Biochemist: The target is the OCT domain of GTPase Obg from Clostridium kluyveri: KFIPEEKRFTYEIEKQGNVYVVKGSFVDRLLASINVNDANELRYFHKVLQNKGVMKQLIDMGIKDGDVVRLNDFEFDYIL

The starting antibody Fv, numbered sequentially along each chain, is: VH: EVTLKESGPALVKPTQTLTLTCTFSGFILFNSRSGVGWIRQPPGKALEWLANINFDDKKNYNPSLKNRLTISKDTSKNQVVLTMTNMDPVDTATYYCARVTKYGIAVWGQGTMVTVSS VL: DIQMTQSPSSLSASVGDRVTITCLASEDISKYLAWYQQKPGKAPKLLIYAANRLYSGVPSRFSGSGSGTDYTLTISSLQPEDFATYYCQQKNPSSLTFGGGTKVEIK

A model of the two together, with the target as the first chain:
């Protein structure tokens, strides 16, 4: 009878053409916790996306080099 | 939402140096092959690329204008600055800031008209 | 330096027509090619990237094709809002070159 920590950081990804929209409480918490203009916090941001399986799920959904990932009001380019 | 906005003088006299600032938001310079660039368009004419600067500070310049251009960035301010020396009336154009990706230009600013005249 | 030759420089067509615009590169650009639409007084908008990939929000009547040096933008059924100037563009790691543009006018 415990709630696994992973369920508290859920996300969903919706494909809208070449844009992959990542939504959920995970996104809200991550963006609230970092300064996207700080290089060290950006590296942390990238690691969190990898560790939570966001990058793998994007690949499984067919993301291609040059497509876009959107988290709330922020985007980055997916480049191999 | 991704935005880029150009700022700088609307009027420059011949021989003066033009300095344009691009302030951007809504995207992260996350990869070494993405960045911010500048493109201009003289009235009624085709688009001409000027320069771009990538996340890893790699700079590329249009070779026909290279001696007149300098590009730099301040990621803490989300700004990219273009300097163009020795302005001439033929440089009269709309100047666009843009999000540059591996394949081209994903998002354009609204542009700023710069007139070079006495 | 890579040169992009775009043709025709202008064309007139009717609503519903199939329109094709051609872009020739001076050397193999390996599908690093994009197409842009620009309406008078507005900034260009990306239509197609990587030669044949449709950008988000772009109507499916737009398509791109080609490889090597020869590339084509196709509008399968021209609409009134497609009146604009279209540009092709190549990018490699060190440079970015636009074609001269094609003005599409509605008859």
């Amino acid at each position: 009878k415990f709630i696994p920590e992973e369920k508290r950081f859920t996300y969903e990804i919706e494909k809208q053409g070449n844009v992959y929209v990542v939504k959920g409480s995970f996104v809200d918490r991550l963006l609230a916790s970092i300064n996207v203009n700080d290089a060290n916090e950006l590296r942390y941001f990238h690691k969190v996306l990898q560790n939570k399986g966001v990058m793998k799920q994007l690949i499984d959904m067919g993301i291609k080099d040059g497509d876009v990932v959107r988290l709330n009001d922020f985007e980055f380019d997916y480049i191999l | 939402e991704v935005t880029l906005k150009e700022s700088g003088p609307a009027l420059v006299k011949p021989t003066q140096t033009l300095t344009l600032t691009c302030t951007f938001s809504g995207f992260i310079l996350f990869n070494s092959r993405s960045g911010v660039g500048w493109i201009r368009q003289p009235p009624g004419k085709a688009l001409e690329w000027l320069a771009n600067i990538n996340f890893d500070d790699k700079k590329n310049y249009n070779p026909s204008l290279k001696n007149r251009l300098t590009i730099s960035k301040d990621t803490s301010k989300n700004q990219v600055v273009l300097t163009m020396t020795n302005m001439d009336p033929v440089d009269t154009a709309t100047y666009y800031c843009a999000r540059v990706t591996k394949y081209g230009i994903a998002v354009w600013g609204q542009g700023t008209m710069v007139t070079v005249s006495s | 330096d890579i040169q992009m030759t775009q043709s025709p420089s202008s064309l007139s067509a009717s609503v519903g027509d199939r329109v094709t615009i051609t872009c020739l590169a001076s050397e193999d650009i390996s599908k690093y090619l994009a197409w842009y639409q620009q309406k008078p007084g507005k900034a260009p908008k990306l239509l197609i990237y990587a030669a044949n990939r449709l950008y988000s929000g772009v109507p499916s009547r737009f398509s791109g094709s080609g490889s090597g040096t020869d590339y084509t933008l196709t509008i399968s059924s021209l609409q009134p809002e497609d009146f604009a100037t279209y540009y092709c563009q190549q990018k490699n790691p060190s440079s970015l070159t636009f074609g001269g543009g094609t003005k599409v006018e509605i008859k």

Structural biologist: Every structure here is computed, and every binding outcome is inferred from those models rather than measured.

Biochemist: Take heavy-chain N31Y/V100I. N31 hydrogen-bonds to target D77's backbone and touches I79; V100 has no stable contact. Is this mutant an improvement?

Structural biologist: No, it's a predicted step backward. No reliable binding arrangement emerges, so contacts cannot explain why.

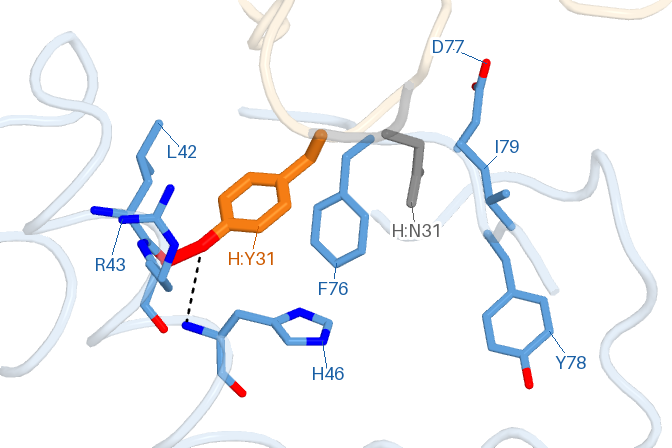
Heavy-chain N31Y, old side chain gray and new orange, with target residues including H46, D77 and I79 in blue. Throughout, dashed lines are the polar contacts of just the one model drawn; a bond that most other predictions lack is treated as absent in the text.

Biochemist: In heavy-chain F30L/A106R, F30 rests against target F45, H46 and F76, while A106 has no regular partner. Improvement or regression?

Structural biologist: A predicted improvement, and it becomes the parent sequence. L30 keeps those contacts, while R106 reaches target V68 and forms salt bridges with E75 and D77. A positive charge plausibly suits that acidic strand, though neither substitution is tested alone.

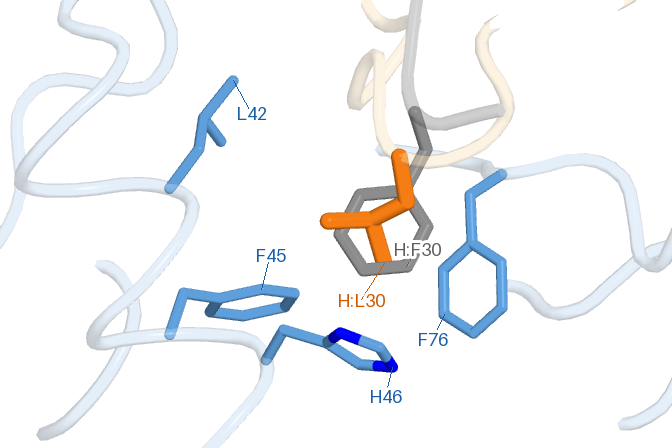
Heavy-chain F30L with target L42, F45, H46 and F76.

Biochemist: Your verdict on heavy-chain Y103H with light-chain Y32R: help, hindrance or neither? Y103 hydrogen-bonds to target D65 and lies against D65 and G66; Y32 lacks stable contacts.

Structural biologist: A hindrance, by prediction. H103 keeps D65 but loses G66, and R32 finds no partner. The smaller ring may cover this target loop less well.

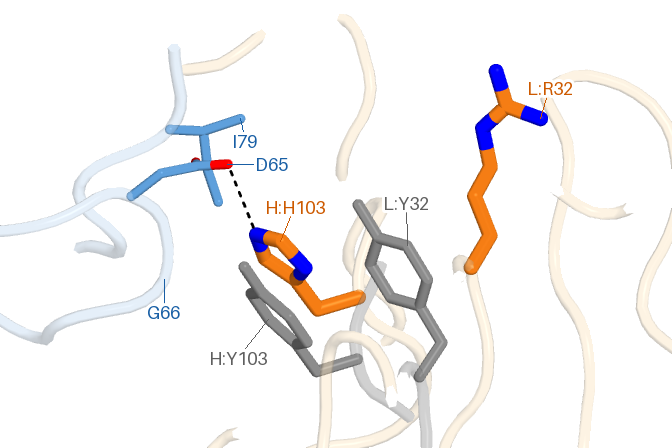
Heavy-chain Y103H and light-chain Y32R with target D65, G66 and I79.

Biochemist: What does heavy-chain F55I with light-chain Y55E do to the interaction? The phenylalanine has no lasting contact; the tyrosine touches target N18.

Structural biologist: It tightens the modelled interaction, and both are kept. Light-chain E55 hydrogen-bonds to N18, whose amide may prefer a polar partner. Heavy-chain I55 makes no steady contact, though it could contribute indirectly.

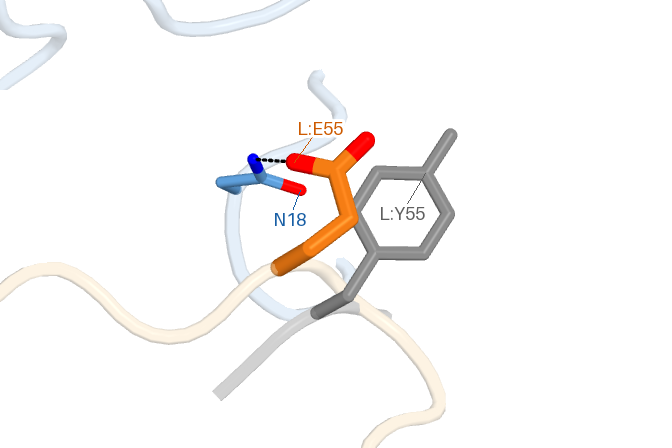
Light-chain Y55E with target N18.

Biochemist: Heavy-chain G26 pairs backbone to backbone with target E75. What would you expect G26L to do to binding?

Structural biologist: Probably weaken it. L26 keeps that bond and touches target D73, but heavy-chain R99 loses its packing against E75. Glycine's flexibility may suit this loop better.

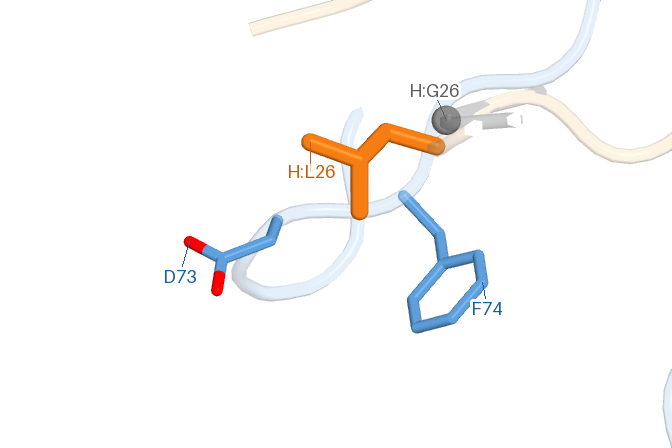
Heavy-chain G26L with target D73 and F74.

Biochemist: Is heavy-chain V100I/K102R/G104F an improvement over the parent sequence? Only K102 engages the target, bridging to D65, touching I79 and bonding to L80's backbone.

Structural biologist: Yes, a computed improvement, and all three carry forward. F104 lies on target G66, R102 keeps I79 and L80 but loses the salt bridge, and I100 stays uninvolved. A ring covering glycine's exposed backbone may help, but credit cannot be separated.

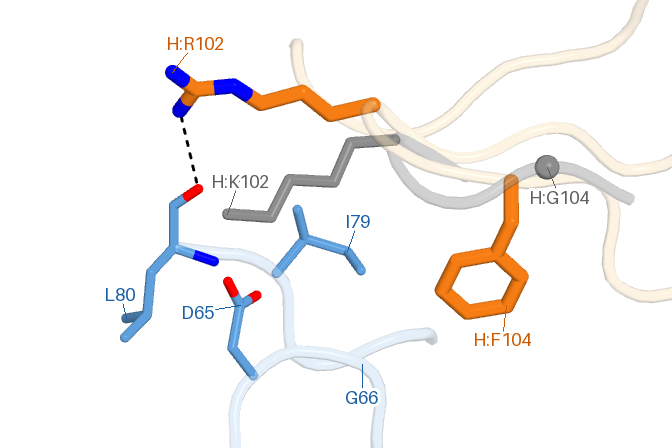
Heavy-chain K102R/G104F with target D65, G66, I79 and L80.

Biochemist: Consider heavy-chain I28L with light-chain E55Q. I28 nestles among target V36, L42, F45, F74 and F76 and pairs with E75's backbone; E55 bonds to target N18. Improvement or regression?

Structural biologist: Neither; it's predicted on par, so the parent sequence stays. L28 loses only F76, and Q55 still bonds to N18, suggesting that bond needs no charge.

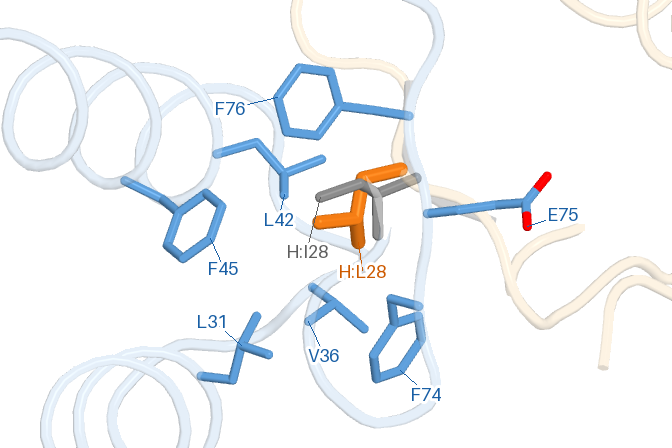
Heavy-chain I28L with target V36, L42, F45, F74 and F76.

Biochemist: And heavy-chain R102K/R106A? R102 contacts target I79 and L80; R106 bonds to target G66's backbone, touches V68 and bridges to D77. Help, hindrance or neither?

Structural biologist: A large predicted hindrance, with no dependable placement on the target. I suspect the loss of R106's charge and reach, since earlier parent sequences tolerate K102, but this mutant doesn't isolate it.

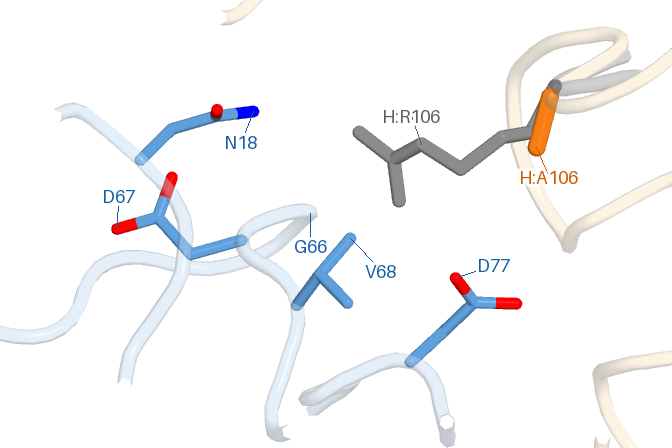
Heavy-chain R106A with target G66, V68 and D77.

Biochemist: Say what heavy-chain F27S with light-chain R53Y does. F27 leans on target E75; R53 touches target K64 and bridges to D67.

Structural biologist: It loosens the predicted interaction. Y53 keeps K64 but loses the salt bridge. S27 touches target F74 and bonds to the D73 and E75 backbones, while heavy-chain G26 loses its backbone pairing. Either the lost charge or the rearranged loop could be responsible.

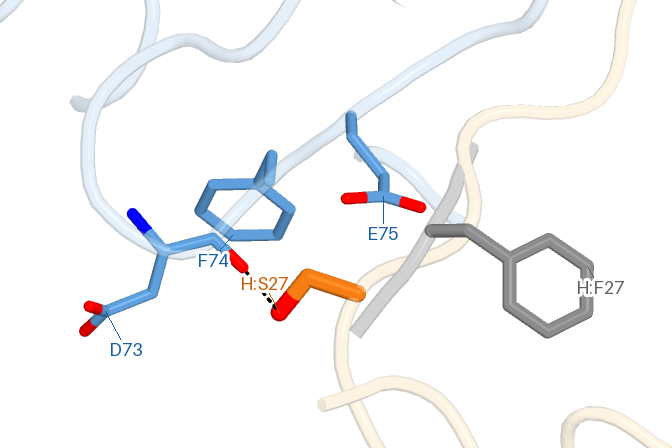
Heavy-chain F27S with target D73, F74 and E75.

Biochemist: How should heavy-chain Y103L with light-chain Y49K affect binding? Y103 bonds to target D65 and L80 and touches I79; Y49 bonds to target N18 and D67 and touches G66.

Structural biologist: I'd expect it to weaken. L103 only touches D65, and K49 only G66. Both tyrosines' hydrogen bonds vanish, which probably outweighs a regained salt bridge from heavy-chain R102 to target D65.

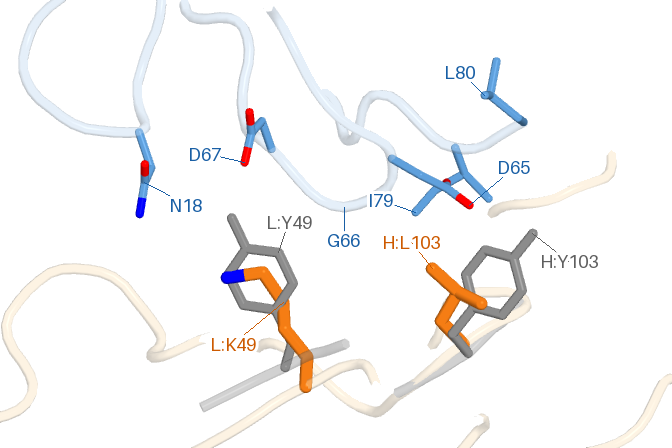
Heavy-chain Y103L and light-chain Y49K with target N18, D65, G66 and D67.

Biochemist: Is heavy-chain R33E with light-chain P93T an improvement? R33 touches target I79 and L80, bonding to the latter's backbone; P93 has no stable contact.

Structural biologist: No, it's on par in the models and isn't kept. E33 retains only I79, and T93 gains nothing. New contacts from heavy-chain N31 to target D77 and I79 may compensate.

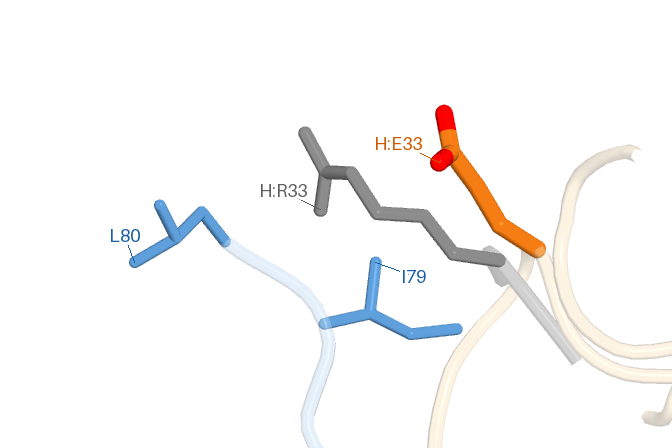
Heavy-chain R33E with target I79 and L80.

Biochemist: And heavy-chain R33E alone, starting from those same contacts: improvement or regression?

Structural biologist: Neither; predicted binding is level, and the parent sequence stands. E33 again holds only target I79, so the arginine's charge and L80 contact seem dispensable.

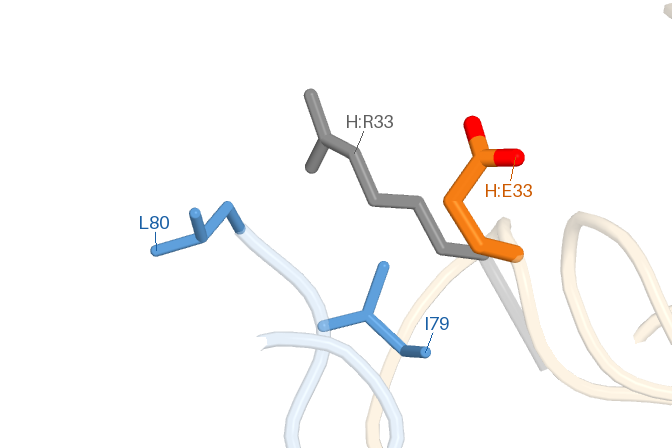
Heavy-chain R33E beside target I79 and L80.

Biochemist: Heavy-chain D56 forms a salt bridge with target R43. What's your verdict on D56E?

Structural biologist: A slight predicted help, and it's kept. The bridge persists, and heavy-chain I55 now touches target N37, though heavy-chain I28 loses target F45 and F76. The longer acid may reach R43 more comfortably.

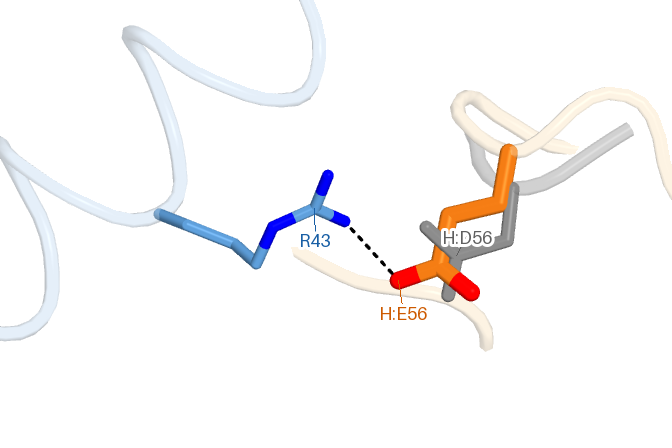
Heavy-chain D56E with target R43.

Biochemist: What does heavy-chain R33E/Y103T do? Both old residues contact target I79 and L80, and Y103 also bonds to D65.

Structural biologist: It loosens the computed interaction. E33 keeps I79, but T103 has no steady contact. Since R33E alone looks neutral, the likely cause is threonine being too short to span these target loops.

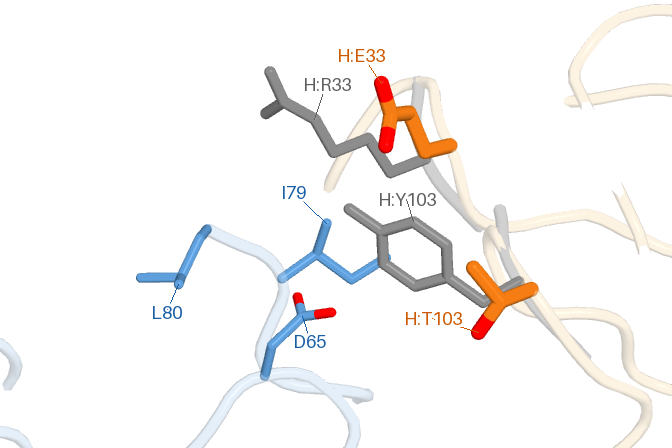
Heavy-chain R33E/Y103T with target D65, I79 and L80.

Biochemist: What do you expect heavy-chain N31Y/T101A to do to binding? N31 now just grazes target H46 and I79; T101 touches target D77 and I79.

Structural biologist: Probably strengthen it, and this becomes the parent sequence. Y31 hydrogen-bonds to target H46 and settles against H46, F76, Y78 and I79, while A101 keeps D77. The ring plausibly fills an aromatic patch. Yet N31Y/V100I fares worse in the starting sequence, so any benefit may depend on A101 or the intervening substitutions.

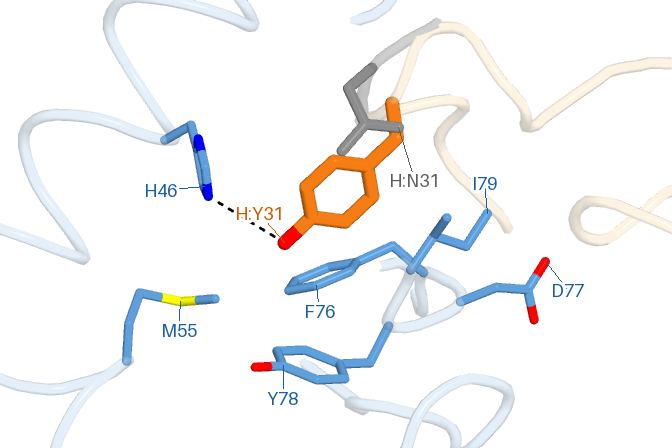
Heavy-chain N31Y with target H46, F76, Y78 and I79.

Biochemist: Is heavy-chain R102K/F104H an improvement? R102 bridges to target D65 and touches I79; F104 covers target G66.

Structural biologist: No, a predicted step backward. K102 keeps both partners and bonds to target L80's backbone, but H104 scarcely reaches G66. Losing the larger, nonpolar ring seems the likelier cause.

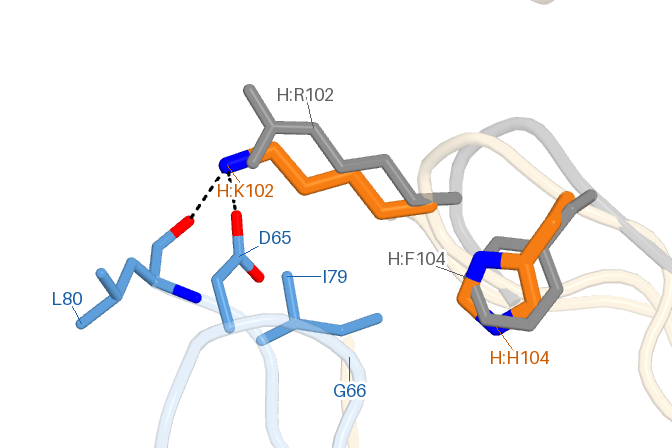
Heavy-chain R102K/F104H with target D65, G66, I79 and L80.

Biochemist: Heavy-chain L30 sits among target L42, F45, H46 and F76. Is L30S an improvement or a regression?

Structural biologist: A large predicted regression. S30 merely brushes target D77 and I79, and heavy-chain Y31 shifts from target H46 toward A39 and R43. Small, polar serine apparently cannot anchor the loop in this hydrophobic patch.

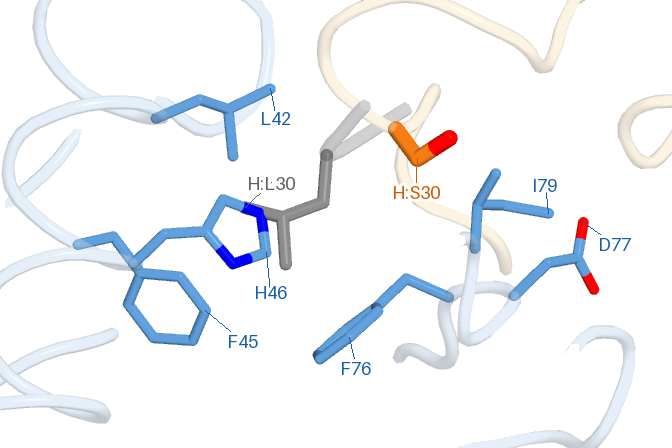
Heavy-chain L30S with target L42, F45, H46 and F76.

Biochemist: Which design is best overall?

Structural biologist: The one carrying heavy-chain F30L/N31Y/F55I/D56E/V100I/T101A/K102R/G104F/A106R and light-chain Y55E. It is predicted to bind far better than the start, with a confidently modelled interface: VH: EVTLKESGPALVKPTQTLTLTCTFSGFILLYSRSGVGWIRQPPGKALEWLANINIEDKKNYNPSLKNRLTISKDTSKNQVVLTMTNMDPVDTATYYCARIARYFIRVWGQGTMVTVSS VL: DIQMTQSPSSLSASVGDRVTITCLASEDISKYLAWYQQKPGKAPKLLIYAANRLESGVPSRFSGSGSGTDYTLTISSLQPEDFATYYCQQKNPSSLTFGGGTKVEIK

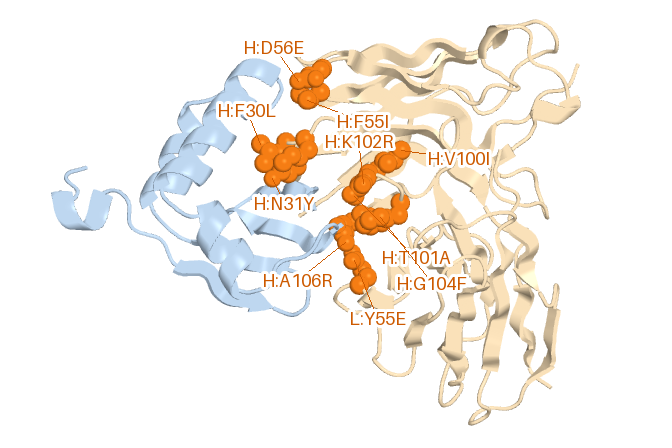
The final complex, target pale blue and binder pale orange, with side chains that differ from the start as orange spheres.

Biochemist: So what does this target want from a binder?

Structural biologist: The predictions favor backbone pairing with target E75 through heavy-chain G26 and I28, with hydrophobic side chains at heavy-chain 28 and 30 against the patch around target F45 and F76. In the final setting, heavy-chain Y31 extends that packing to target Y78.

They also favor complementary charges: heavy-chain R99 and R106 at the target's E75–D77 strand, a basic heavy-chain 102 near target D65, light-chain R53 at target D67, and an acidic heavy-chain 56 at target R43. Heavy-chain F104 covers target G66, while light-chain Y49 and a polar light-chain 55 hydrogen-bond to target N18.

They argue against serine at heavy-chain 30 and leucine at heavy-chain 26. Combined substitutions also caution against removing heavy-chain R106, F104 or Y103, although Y103 shows no steady contact in the final model.